Designing a minibinder against TagO

The target is the Pseudomonas type VI secretion system-associated protein TagO: MPIVDLVQRNEARRSPDDQRFLLSSFPHPNNVEPPRLVISAPALGALPPRPYLAISCESSISRLQLVLDEPARPNRIRIQLFRDERPVSAAYQWQVLDDAGLVVDAGRGLQAISLLRNMGGGQRLRVESDYPSLHGLVFDAEGLGELIERERQACRW

The starting binder is: NEEIEEQEEEDRPYWLRYIKNLIERYGLERARKILRDEYRFYKKPRGVILTDEEADRQLEEMIREVQ

Modelled complex:
Amino acid sequence: MPIVDLVQRNEARRSPDDQRFLLSSFPHPNNVEPPRLVISAPALGALPPRPYLAISCESSISRLQLVLDEPARPNRIRIQLFRDERPVSAAYQWQVLDDAGLVVDAGRGLQAISLLRNMGGGQRLRVESDYPSLHGLVFDAEGLGELIERERQACRW
Amino acid sequence: NEEIEEQEEEDRPYWLRYIKNLIERYGLERARKILRDEYRFYKKPRGVILTDEEADRQLEEMIREVQ
């Protein structure tokens, strides 16, 4: 099941009054592997369809991705995340995946771990980008650090 | 660059746990292939100039450390 579908399922459970990151666990289709974890939040100030920031664990591999409301045209987009106006990482090119251009991937495994370690403990995550529809997106990150800790334990890193 | 080196030092315990878990799950050879793709990617976007061979060598040191 693609990440776009899992995020849609996670976001369908959202209370309209709470825009913070939300964690769900989904059974793995093969019944052998542990459940897939998804943590997602919508861009603040937008109504569906809207972009989401998503963290996931599947098969021991963590990922950090933006899930878009419209296909991206380039295959790489320069992005930098800020936590409470401090950089989470240097700016670099995230990869647009071939899933109809709806997923912009920061990286997986080692790369995701480095990003995730720097994303908790604050109130806001903000996106800077060379892609206009992503530039300036803000996410409510209150409580995200505890959800990342749950993902760390489940993904064993 | 001191800030990059400090982040890498803080990341290292988490990376080693991940590497160990990945080897346990997938076996050494498949885990190595997965990790090579991840480690080569991590260095290049941050402006660190390493050849793939140098990145692979650094990764192999971490693999040996968890064995």

All structures and binding effects described here are computed predictions, and none has been measured.

What does R25->K do, given that the binder's R25 lies against target E33 and S59 and forms a salt bridge with E33? Predicted binding is about the same, so the start remains the running best. Lysine keeps the bridge and touches target S59 and S60, suggesting that either positive side chain suits these loops.

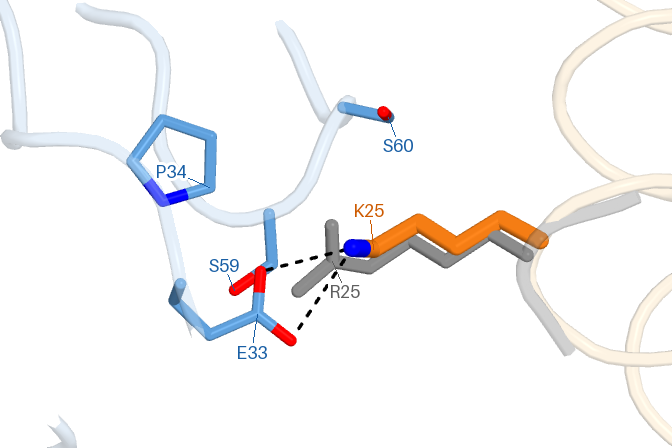
R25->K near target E33, S59 and S60, with the old side chain gray, the new one orange and target residues blue. The close-ups each come from a single predicted structure, whose polar contacts are dashed; some don't hold up in repeat predictions, and the text doesn't count them.

Binder Q7 only grazes target V88, S114, R117 and N118; what follows from Q7->K? Expected affinity hardly moves, and the mutation is set aside. Lysine rests against target N118, probably too peripheral a contact to matter.

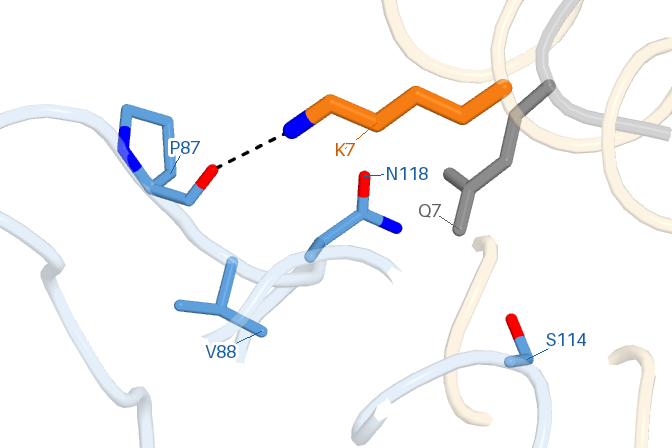
Q7->K near target V88, S114 and N118.

How does R25->K + P45->V fare, changing both the partner of target E33 and a proline touching target Y92? It is predicted to improve binding and becomes the running best. K25 keeps the salt bridge and V45 still touches Y92, while binder F41 gains contact with target G107 and binder D37 loses its bridge to target R108. Since R25->K alone is neutral, valine probably makes the difference, alone or with lysine, perhaps by freeing the second helix from proline's backbone constraint.

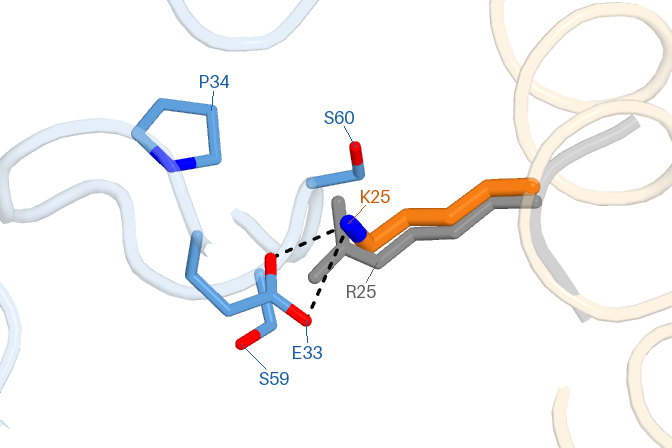
R25->K near target E33, P34, S59 and S60.

What happens with E10->R + Y42->R, where E10 pairs with target R117 and Y42 leans on target Q111? The design is expected to reduce affinity sharply and is dropped. No reliable pose emerges. Replacing an attraction to R117 with a repulsion could be responsible, as could losing the aromatic ring.

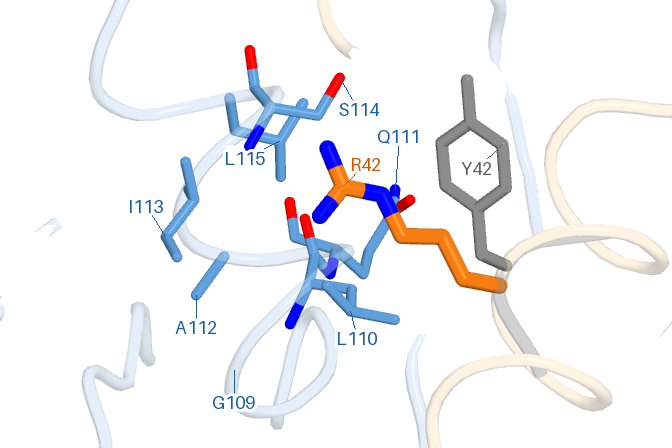
Y42->R overlaid on the earlier pose, near target L110, Q111 and S114.

Binder D11 hydrogen-bonds to target S114 and forms a salt bridge with R117; what does lengthening it by D11->E do? Predicted binding is essentially unchanged, so D11 stays. Glutamate preserves both interactions, which likely explains the tolerance, although contacts shift around target L110, Q111 and I113.

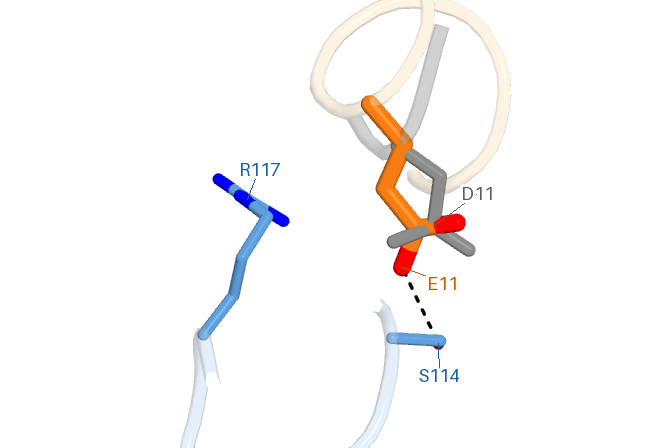
D11->E beside target S114 and R117.

What of Y26->F + E38->F, when Y26 hydrogen-bonds to the backbone of target S59, and E38 lies along target R108, G109 and L110, bonding to the L110 backbone? This pair is predicted to impair binding severely and is discarded. The complex cannot be modelled with confidence. Phenylalanine can make neither hydrogen bond, though which loss matters more is unresolved.

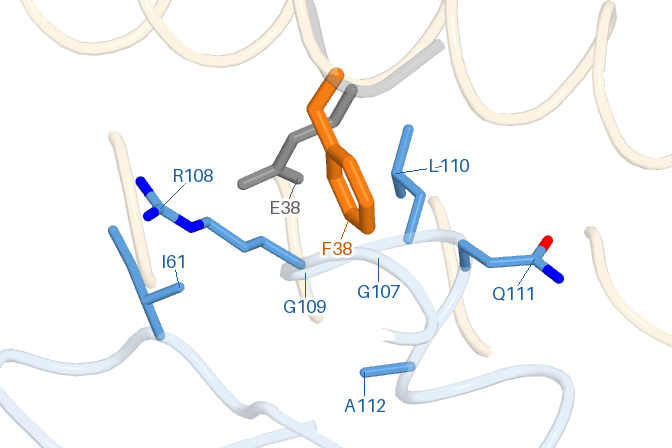
E38->F overlaid on the earlier pose, near target R108, G109 and L110.

How does D11->Y compare with the aspartate that engages target S114 and R117? It is expected to reduce affinity greatly, and D11 again stays. There is no dependable pose, but glutamate's acceptability suggests that this site needs a negative charge, has little room for a ring, or both.

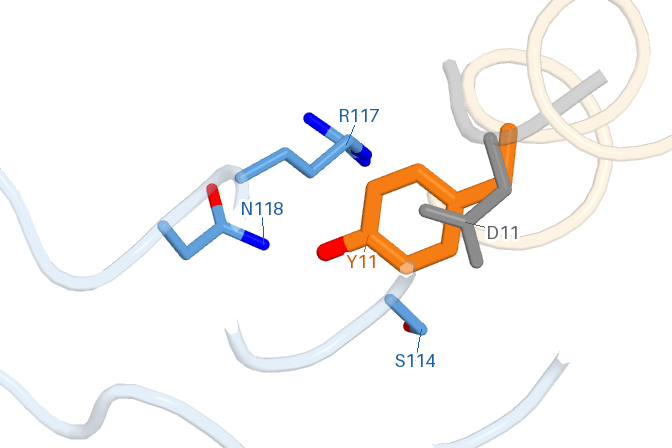
D11->Y overlaid on the earlier pose, near target S114, R117 and N118.

Binder Y18 nestles among target G109, L110, I113 and W157, while binder R46 hydrogen-bonds to target Q111 and S114; what does Y18->L + R46->Q bring? The design is predicted to impair binding heavily and is not kept. Its placement is uncertain. Leucine may underfill the hydrophobic patch, and glutamine may not reach arginine's partners.

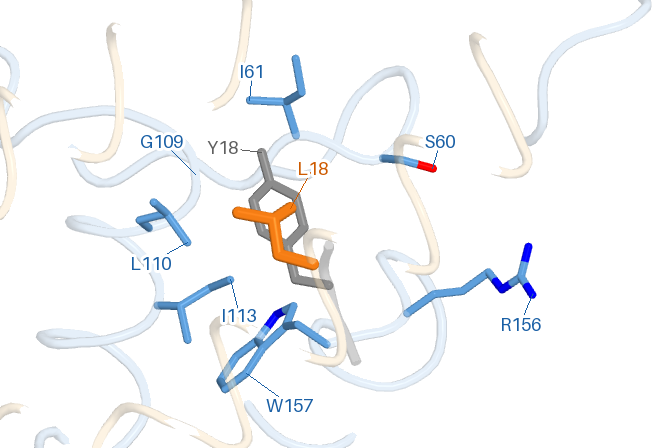
Y18->L overlaid on the earlier pose, near target L110, I113 and W157.

What results from K25->L + Y42->K, which replaces the lysine bridging to target E33 and the tyrosine against target Q111? Expected affinity falls steeply, leaving the running best in place. No convincing complex is found. Leucine cannot form the salt bridge, and lysine lacks tyrosine's flat packing surface; either could contribute.

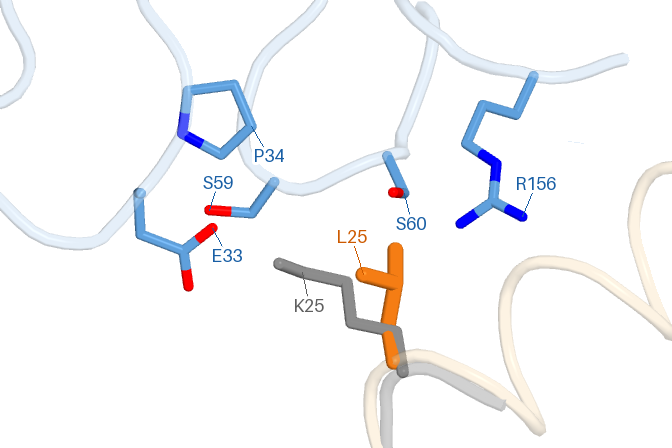
K25->L overlaid on the earlier pose, near target E33, S59 and S60.

Binder Y14 touches target R117, R152 and W157, and binder Y18 covers the patch around target I113; how does Y14->L + Y18->K turn out? It is predicted to impair binding greatly and is abandoned. Without a trustworthy pose, one can only infer a cost from removing two rings beside W157 or putting a charge against hydrophobic residues.

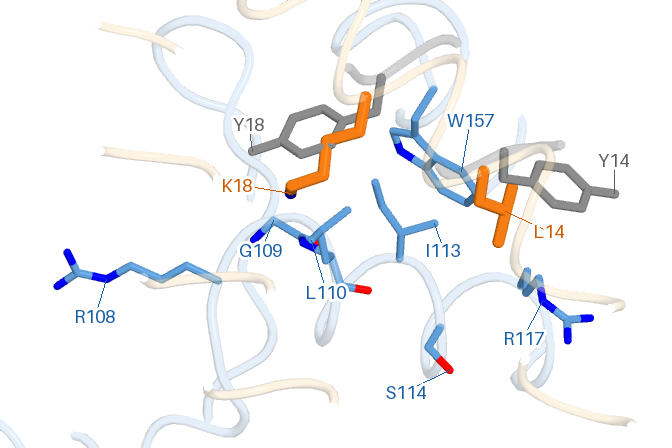
Y14->L + Y18->K overlaid on the earlier pose, near target L110, I113, R117 and W157.

What does E38->D do by shortening the acid that bonds to the backbone of target L110? Expected affinity is much the same, and E38 is retained. Aspartate loses that bond but still touches L110 and gains a salt bridge with target R108. The gain may offset the losses, which include binder W15's bond to target L110 and its contact with I113.

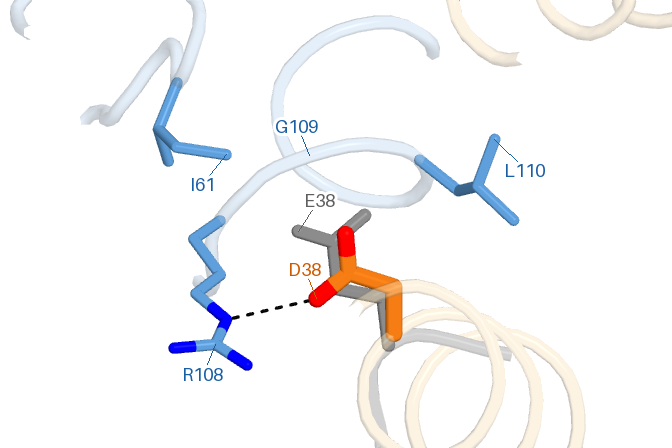
E38->D near target R108, G109 and L110.

Where does Q7->E + Y26->R lead, with Q7 skimming target S114 and R117 and Y26 bonding to the backbone of target S59? Predicted binding holds level, and neither mutation is carried forward. E7 makes a backbone hydrogen bond with target R117, and R26 preserves the S59 bond, suggesting that a hydrogen-bond donor can serve at position 26 without a ring.

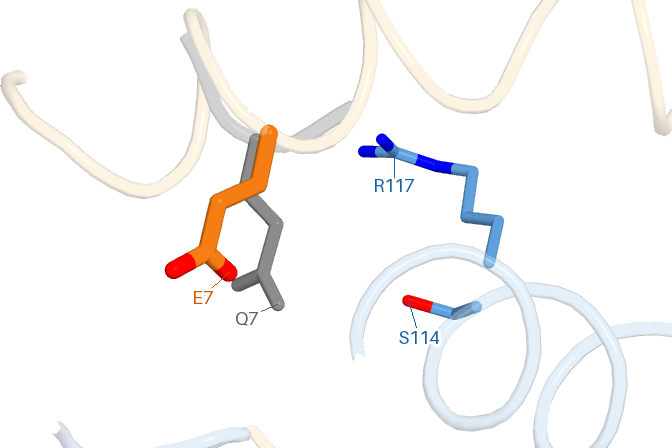
Q7->E beside target S114 and R117.

Binder R17 rests on target W157, close to the like-charged R152, and binder E38 grips the target's L110 backbone; what is the effect of R17->I + E38->L? The pair is expected to reduce affinity substantially and is rejected. No pose is well supported. Any relief of repulsion is apparently outweighed, perhaps by losing E38's polar anchor or R17's packing.

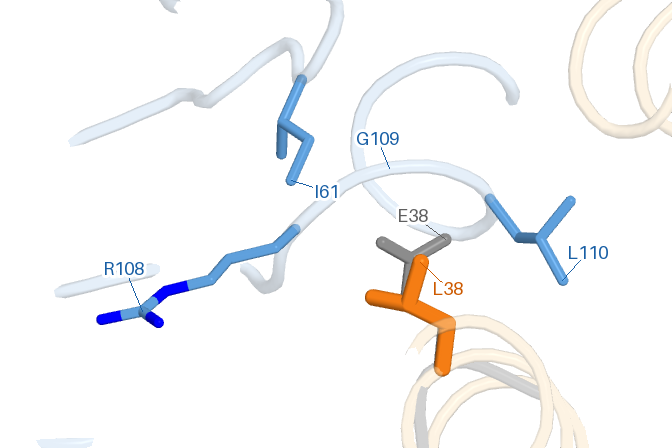
E38->L overlaid on the earlier pose, near target I61, R108 and L110.

What happens when Y14->Q alone replaces the ring lying against target R117, R152 and W157? The mutation is predicted to impair binding severely, so Y14 stays. The new contacts cannot be established, but glutamine probably cannot match the broad face that tyrosine offers to tryptophan and arginine.

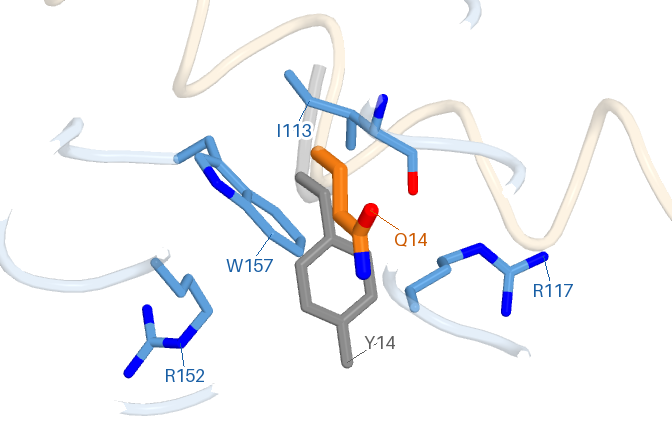
Y14->Q overlaid on the earlier pose, near target R117, R152 and W157.

How does N21->S + F41->M perform, given that N21 hydrogen-bonds to the backbone and side chain of target R156, and F41 contacts target A106, G107 and Q111? A large reduction in affinity is expected, and the running best stands. The binding geometry is unresolved. Serine may be too short for asparagine's bonds, and flexible methionine may pack less well than a ring.

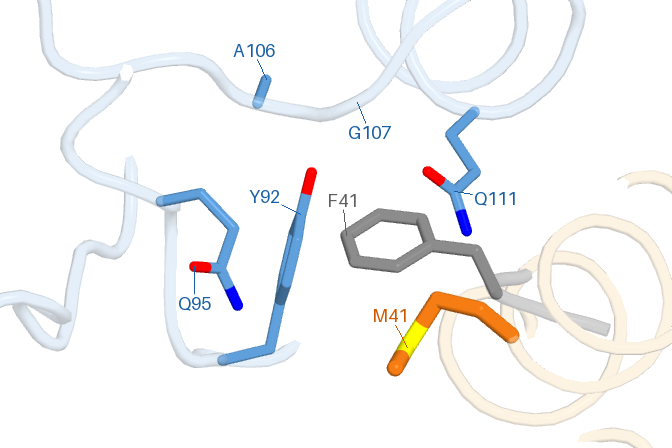
F41->M near target A106, G107 and Q111.

What does F41->Y do by adding a hydroxyl to the ring beside target A106, G107 and Q111? It is expected to enhance affinity and gives the new running best. Tyrosine keeps the G107 and Q111 contacts and hydrogen-bonds to the A106 backbone. That bond likely explains the gain, even though binder Y14 loses touch with target R152.

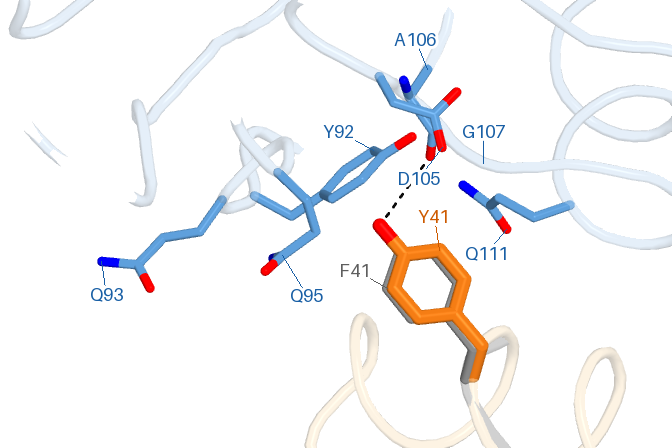
F41->Y near target A106, G107 and Q111.

The best design overall carries R25->K + P45->V + F41->Y and is predicted to bind far better than the start: NEEIEEQEEEDRPYWLRYIKNLIEKYGLERARKILRDEYRYYKKVRGVILTDEEADRQLEEMIREVQ

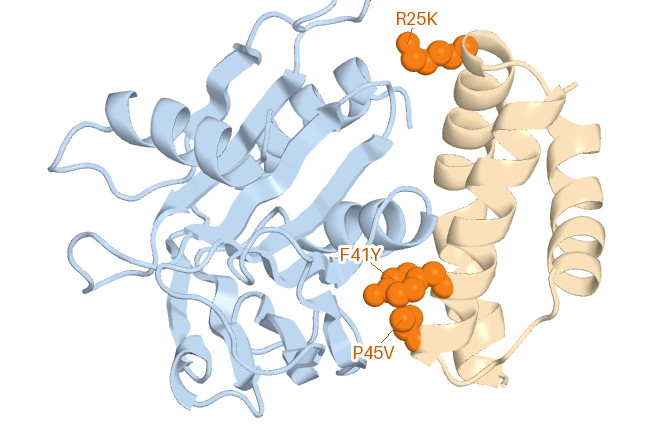
The final complex, with the target pale blue, the binder pale orange and the mutated side chains as orange spheres.

The predictions favor a binder with aromatic residues at 14 and 18 against the target surface around I113 and W157, and an acid at 11, probably also at 10, facing target R117. They favor tyrosine at 41 to reach the target's A106 backbone and, at least alongside K25, valine over proline at 45. Binder position 25 accepts lysine or arginine opposite target E33, and 38 accepts either acid beside target R108 and L110. Hydrogen-bonding side chains at 21 and 26 and tyrosine at 42 seem worth keeping, though that evidence, like that for 18, comes from paired mutations. The changes to avoid, by these predictions, are swapping the packing rings for non-aromatic side chains and replacing salt-bridging or backbone-binding groups with ones that can do neither job.